A phenylalanine on one of the target's helices was the landmark of this site, with several side chains of the starting nanobody gathered around it. The target was ankyrin repeat and SOCS box protein 12-like isoform X3 from Adelges cooleyi, possibly just one domain of it.

Target sequence: MLCNYAEQLEDSICGMSSEVEEICAAASSNGHLECLKYLHENGCPWNETTTLNAVSYGHLECLRYAIQNGCPYDTEKVEIALFEMYAEKK

Starting nanobody: DVQLQASGGGSVQAGGSLRLSCVASQNDSIALMMGWYRQVPGSQRERVALIALHRPEYAGSVEGRFTISRDNAKNSIYLQMNNLKPEDSAVYYCRAYDESQYWGQGTQVTVSS

Predicted complex (target, then binder):
Amino acid sequence: MLCNYAEQLEDSICGMSSEVEEICAAASSNGHLECLKYLHENGCPWNETTTLNAVSYGHLECLRYAIQNGCPYDTEKVEIALFEMYAEKK
Amino acid sequence: DVQLQASGGGSVQAGGSLRLSCVASQNDSIALMMGWYRQVPGSQRERVALIALHRPEYAGSVEGRFTISRDNAKNSIYLQMNNLKPEDSAVYYCRAYDESQYWGQGTQVTVSS
């Protein structure tokens, strides 16, 4: 399924905005895995905000995808969140 | 359905070492958290060591003696157990904390005095 972030990506690339990385971060914060995949496959840049949003909002499939595909992450913040999350699952 | 294969158990004398391995045979995705547990008959499983992407955490009873590590290319984790004590005798299980909660087959560790 195509995601509704595609228009935002086109607009941001044309502007060469530093905000283009926020598109992947938004998909990640909302747990939209298929959109995150689409964005990354179509050249949307990402940074530590993408991984931080995924773990902070509990979207582990987005986090896994991002890490597996080379998205940067703050190791300490992400791992602390993972330990807290899995401790609560019991 | 992911299956976990724990191996490397055996019998050693106190003070010895063993290295356990755990391989997920059918998983194309990394697990965000993996770990080792152990169980003595009649007791609940006890958490021994966890590892997130890089950072380990240990039960106090094994800290300094056991080392967990992972190899993401092989989707495997390991437990190096040094200075083993009779109290470490148990069946050891590995776990991946992805969306599936499969327990692997256990591997028996027996430490004699």

All structures and effects on binding here were computational predictions, and none was measured. Numbering runs sequentially along each chain, without an antibody scheme.

That phenylalanine, Phe83, and nearby Glu79 faced the binder's CDR2. CDR1 reached a hydrophobic patch formed by the target's Leu60, Leu63 and Leu82, along with Arg64 and Gln68, while CDR3 met Arg64 and Tyr86.

Applied to the starting design, I30R+Y97F was predicted to be binding-neutral. In CDR1, Ile30 had rested against the target's Gln68, whereas arginine only grazed it and Arg64. In CDR3, Phe97 kept tyrosine's contact with the target's Tyr86 but lost the backbone hydrogen bond. The candidate was set aside.

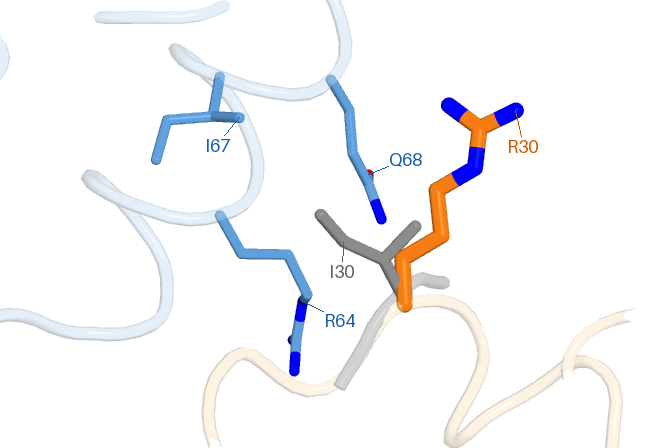
The I30R edit near Arg64, Ile67 and Gln68, with the old side chain gray, the new one orange and target residues blue. The close-ups each come from a single predicted structure, whose polar contacts are dashed; the discussion ignores those that don't recur across predictions.

The D28Y+R55H candidate, modelled on the target, seemed no different as a binder and was not kept. Tyr28 lost aspartate's backbone hydrogen bond to the target's Gln68. In CDR2, His55 gave up arginine's contact with Phe83 but kept the backbone bond to Glu79 and added another hydrogen bond there, possibly an even trade.

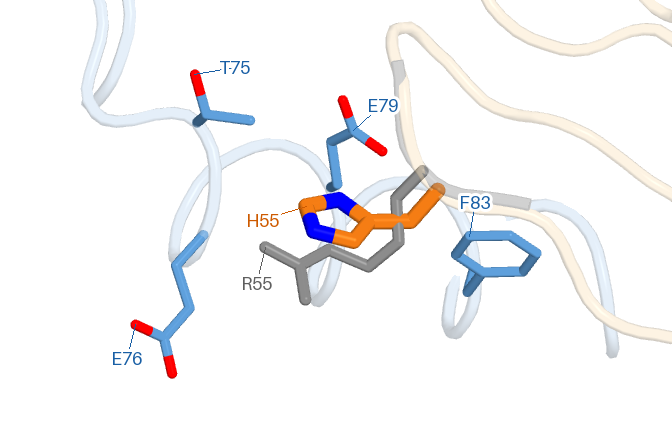
R55H beside the target's Glu76, Glu79 and Phe83.

With R55K+Y97D, predicted binding was essentially untouched, so the starting design stayed. Lysine, long and positive like arginine, preserved the contacts with the target's Glu79 and Phe83. Asp97 left Tyr86 for a salt bridge with Arg64, while the binder's Asp98 took up contact with Tyr86.

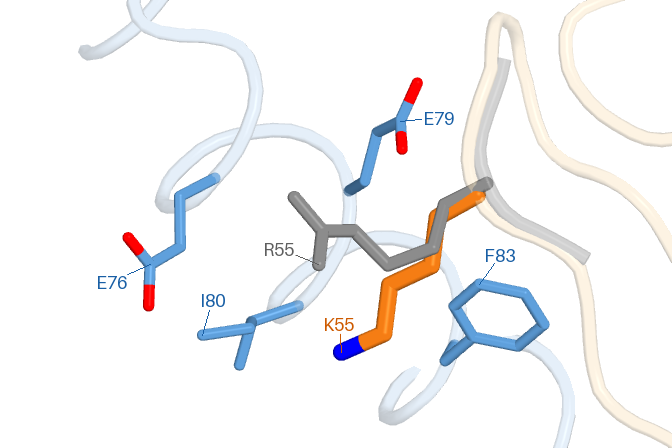
R55K among the target's Glu79, Ile80 and Phe83.

A52P+Y97F disfavored binding in the model and was dropped. Ala52 had sat against the target's Glu79 and Phe83, and proline also reached Leu82. Phe97 again lost the backbone bond to Tyr86. Since Y97F had appeared in a neutral pair, suspicion fell on proline, whose ring may have crowded or constrained this spot.

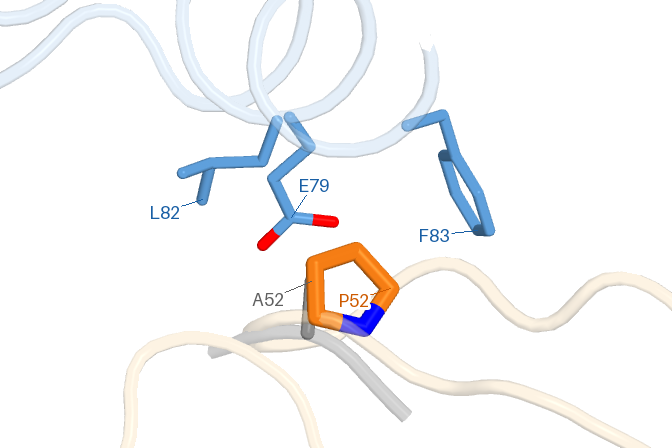
A52P against the target's Glu79, Leu82 and Phe83.

L53M+R55G gave a seemingly much weaker binder and was discarded. Leu53 had touched the target's Ile67 and Tyr73, and Arg55 had engaged Glu79 and Phe83. The candidate could not be placed reliably, leaving no new contacts to interpret, though glycine may have made CDR2 too flexible.

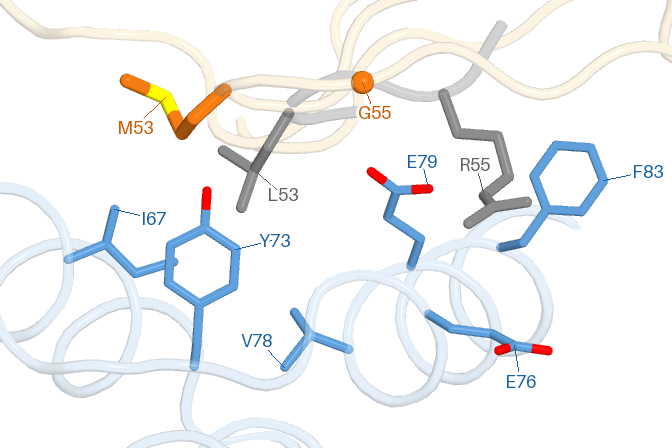
L53M and R55G with the target's Ile67, Tyr73, Glu79 and Phe83.

S29N+A31I improved predicted binding and became the best design so far. Asn29, like serine, only skimmed the target's Arg64 and Gln68, and position 31 had no stable contact before or after. Elsewhere, the binder's Ile30 gained contact with Arg64, His54 a hydrogen bond to Glu79, and Arg55 packing against Glu79. The pair may have acted indirectly through loop shape, and neither edit could be credited alone.

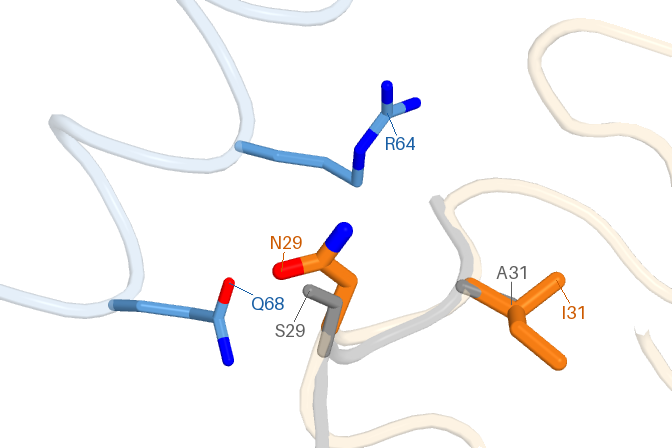
S29N and A31I near the target's Arg64 and Gln68.

Applied to this new best, L50V+H54Y was computed to be neutral and was not adopted. In CDR2, the shorter Val50 still reached the target's Phe83 but no longer Ala87. Tyr54 lay against Thr75 and Glu79, keeping the backbone bond to Glu79 while losing histidine's other hydrogen bond to it.

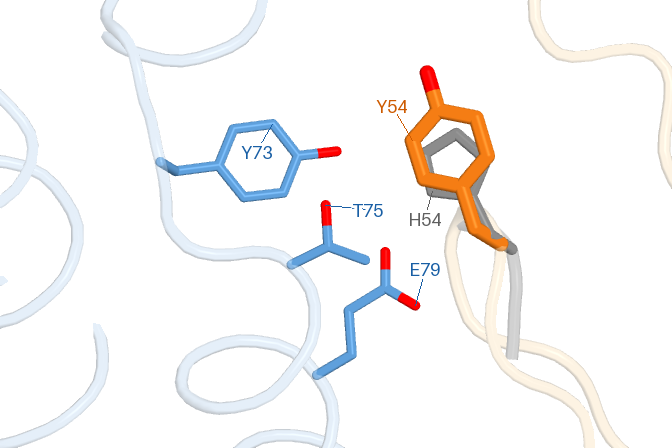
H54Y beside the target's Tyr73, Thr75 and Glu79.

The modelled D28G+I30L candidate also looked no different and was left behind. Both positions lost their backbone bonds to the target's Gln68, and Leu30 contacted Ile67 and Gln68 where isoleucine had contacted Arg64 and Gln68. Those bonds appeared dispensable here.

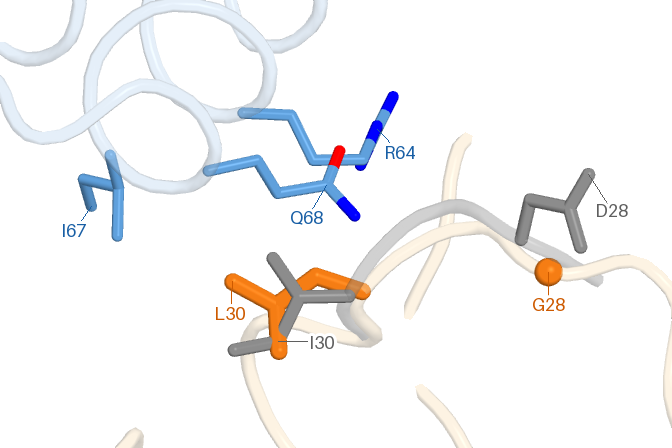
I30L and D28G near the target's Arg64, Ile67 and Gln68.

N29W+L53F compromised predicted binding and was rejected. Trp29 made fuller contact with the target's Arg64, and Phe53 spread beyond leucine's Ile67 contact to Tyr73, Val78, Glu79 and Leu82. However, the binder's His54 lost a hydrogen bond to Glu79, and Arg55 lost Ile80. The larger ring may have displaced its CDR2 neighbors.

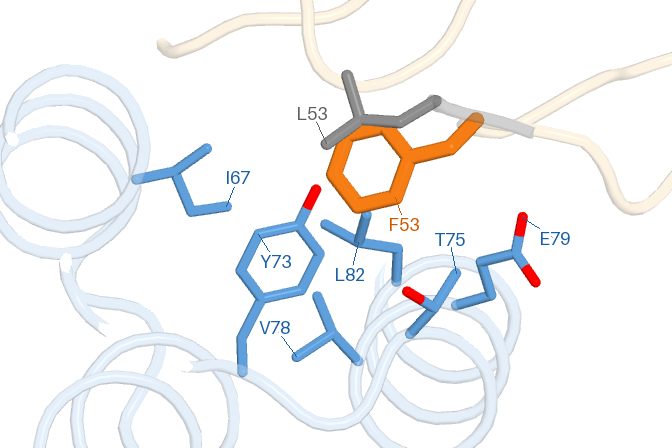
L53F among the target's Ile67, Tyr73, Val78, Glu79 and Leu82.

R95S+E99A, in CDR3, came out neutral in the prediction and was not carried forward. Arg95 had hydrogen-bonded to the backbone of the target's Lys90, and Glu99 had formed a salt bridge with Arg64 while lying near the like-charged Glu61. Neither replacement held a contact, so losing attraction and repulsion together may have balanced out.

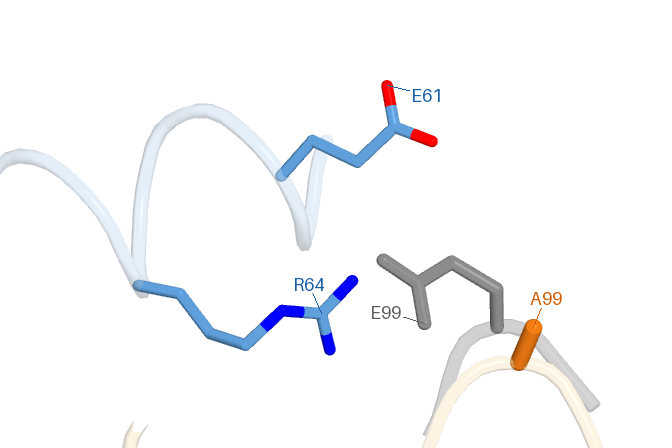
E99A near the target's Glu61 and Arg64.

L32I+R95Y looked far weaker in the model and was dropped. Leu32 had nestled among the target's Leu60, Leu63, Arg64 and Leu82, but isoleucine, which branches closer to the backbone, reached only Leu60 and Leu82. Tyr95 swapped the Lys90 bond for contact with Tyr86. Poorer fit in the leucine patch was a plausible cause, although tyrosine could have contributed.

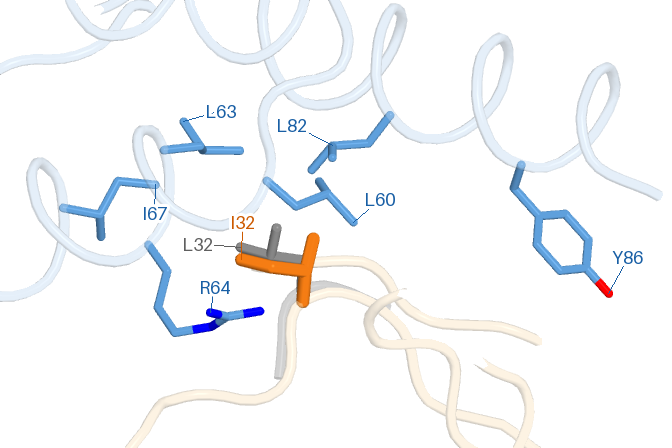
L32I facing the target's Leu60, Leu63, Arg64 and Leu82.

With I30P+L32H, binding would probably have been severely compromised, and the candidate was discarded. No dependable complex emerged to compare with Ile30's contacts at the target's Arg64 and Gln68 or Leu32's in the patch. A polar histidine would be expected to suit those leucines poorly, and proline could have distorted CDR1.

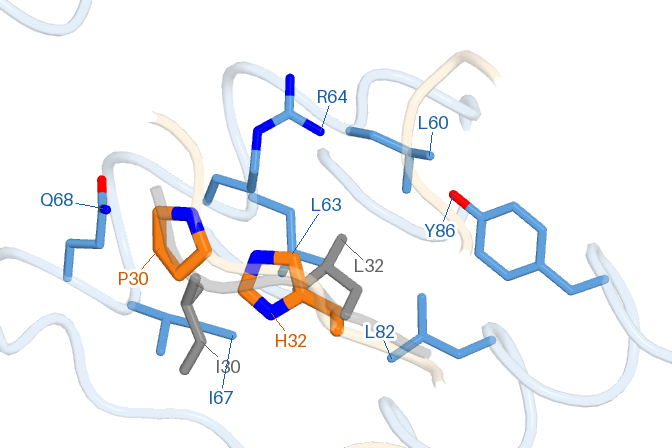
L32H and I30P with the target's Leu60, Leu63, Arg64, Gln68 and Leu82.

N29W+E57F was predicted to be neutral, leaving the best design so far in place. Trp29 again leaned on the target's Arg64, and Phe57 in CDR2 added Ile80 to glutamate's Phe83 contact. Meanwhile the binder's Ile30 lost Arg64 and Arg55 lost Phe83. This tolerance of Trp29 pointed toward Phe53 as the earlier problem.

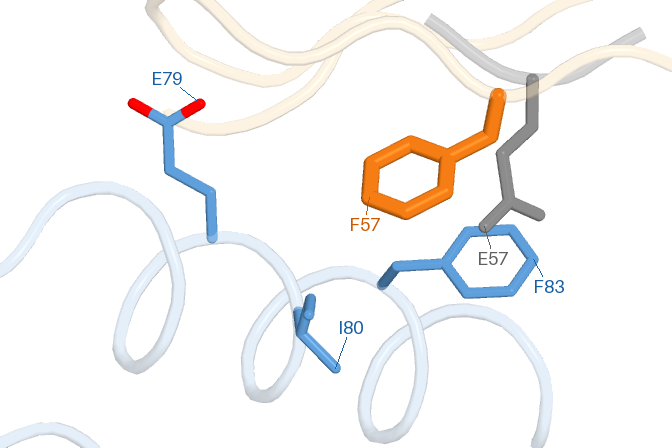
E57F beside the target's Ile80 and Phe83.

The R55L+P56V candidate seemed an equivalent binder when modelled and was not kept. Leu55 lost the target's Ile80 but retained the packing against Glu79 and Phe83 and the backbone bond, while Val56 brushed Phe83 as proline had. Position 55 apparently did not need a positive charge.

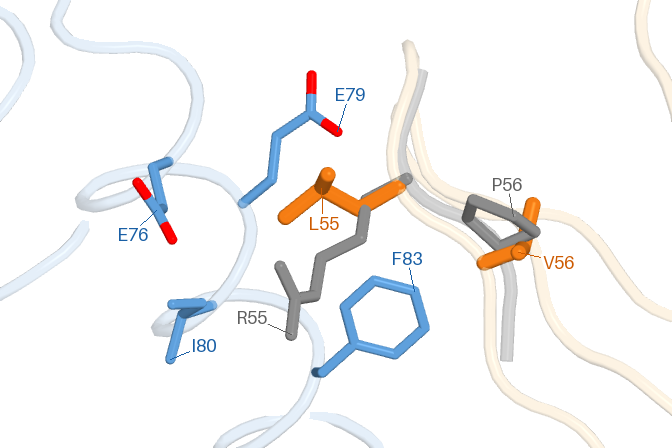
R55L and P56V near the target's Glu79, Ile80 and Phe83.

D28F+A52M sharply reduced predicted binding and was rejected. Phe28 lost the backbone bond to the target's Gln68, as Tyr28 and Gly28 had without apparent cost. Met52 touched the same Glu79 and Phe83 as alanine, but the binder's Met33 lost Phe83, His54 a hydrogen bond to Glu79, and Ile30 its bond to Gln68. As with proline, position 52 seemed short of room.

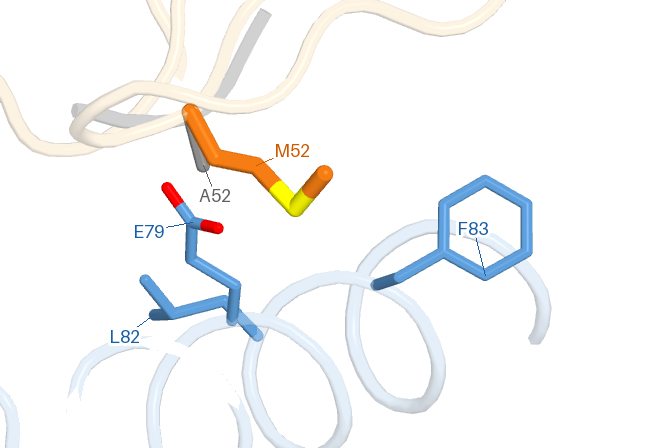
A52M against the target's Glu79, Leu82 and Phe83.

I30A+L50F strongly disfavored binding in the model and was set aside. Ala30 kept the target's Arg64 but lost Gln68, while Phe50 scarcely met Phe83 and lost Ala87. The binder's Asp28, Leu53 and Arg55 also shed contacts. Too little bulk at 30, too much at 50, or both could have been responsible.

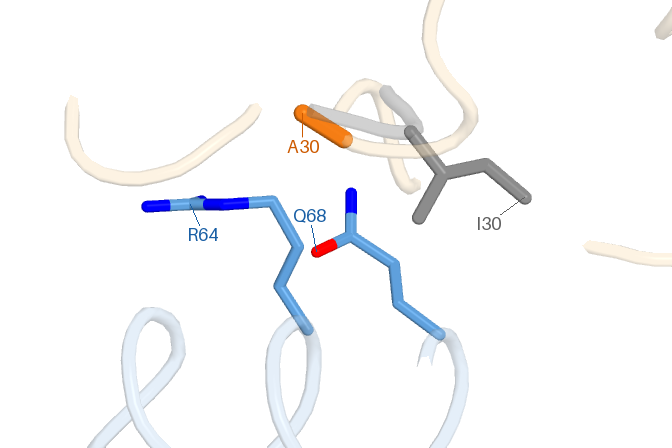
I30A near the target's Arg64 and Gln68.

R55G+Y97Q appeared a much weaker binder in the prediction and was dropped. Gly55 kept the backbone bond to the target's Glu79 but lost all packing against Glu79, Ile80 and Phe83, whereas Gln97 still touched Tyr86. Both Gly55 candidates had fared badly while histidine, lysine and leucine were tolerated, suggesting that this position needed a substantial side chain.

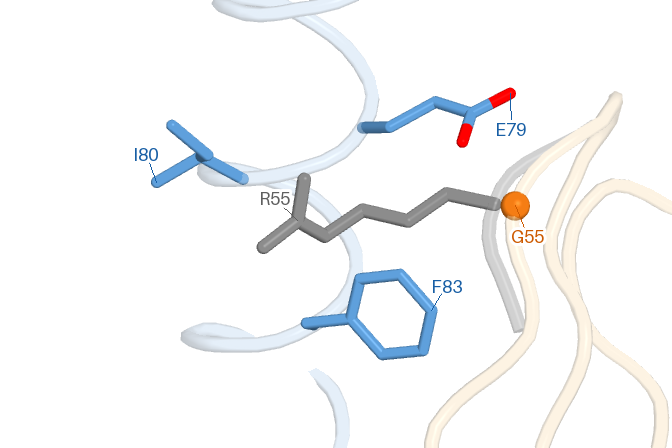
R55G beside the target's Glu79, Ile80 and Phe83.

With L53P+Y97G, binding would probably have been improved, and both edits were kept. Pro53 contacted the target's Glu79 where leucine had met Ile67, and Gly97 exchanged ring packing for a backbone bond to Tyr86. The binder's Glu99 gained contact with Leu60, while Asp28 and Ile30 loosened their hold on Gln68. Proline may have steadied CDR2 and glycine let CDR3 settle, but their contributions were not separated.

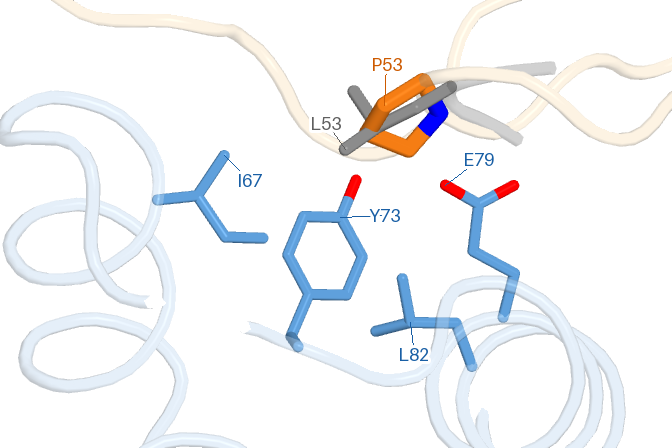
L53P among the target's Ile67, Tyr73, Glu79 and Leu82.

The overall best therefore carried S29N+A31I+L53P+Y97G. It was predicted to bind far better than the start, with moderate confidence in the modelled interface.

Final sequence: DVQLQASGGGSVQAGGSLRLSCVASQNDNIILMMGWYRQVPGSQRERVALIAPHRPEYAGSVEGRFTISRDNAKNSIYLQMNNLKPEDSAVYYCRAGDESQYWGQGTQVTVSS

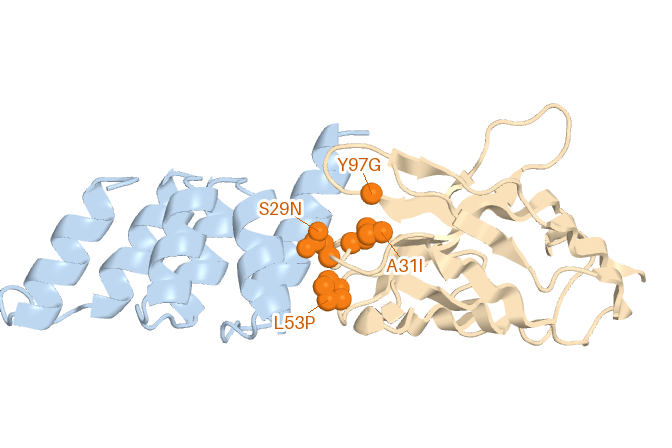
The whole final complex, with the target pale blue, the binder pale orange and the side chains changed by S29N+A31I+L53P+Y97G as orange spheres.

Since every edit came paired, the lessons for single positions remained inferences. The predictions favored leucine at binder position 32 for the target's leucine patch, with Met33 against Phe83 and Tyr86. Around the target's Glu79 and Phe83, they favored an aliphatic residue at 50, a small alanine at 52, proline at 53, histidine or tyrosine at 54, and a sizeable side chain at 55, with the backbone of 54 and 55 hydrogen-bonding to Glu79.

In CDR1, the favored design combined Asn29 and Ile31 with a large side chain at 30. In CDR3, it had Gly97 bonding to the target's Tyr86 and acidic residues at 98 and 99 facing Arg64, although Glu99 appeared dispensable. The predictions argued against replacing Leu32, enlarging Ala52 or putting glycine at 55, and more tentatively against phenylalanine at 50 or 53 and alanine or proline at 30.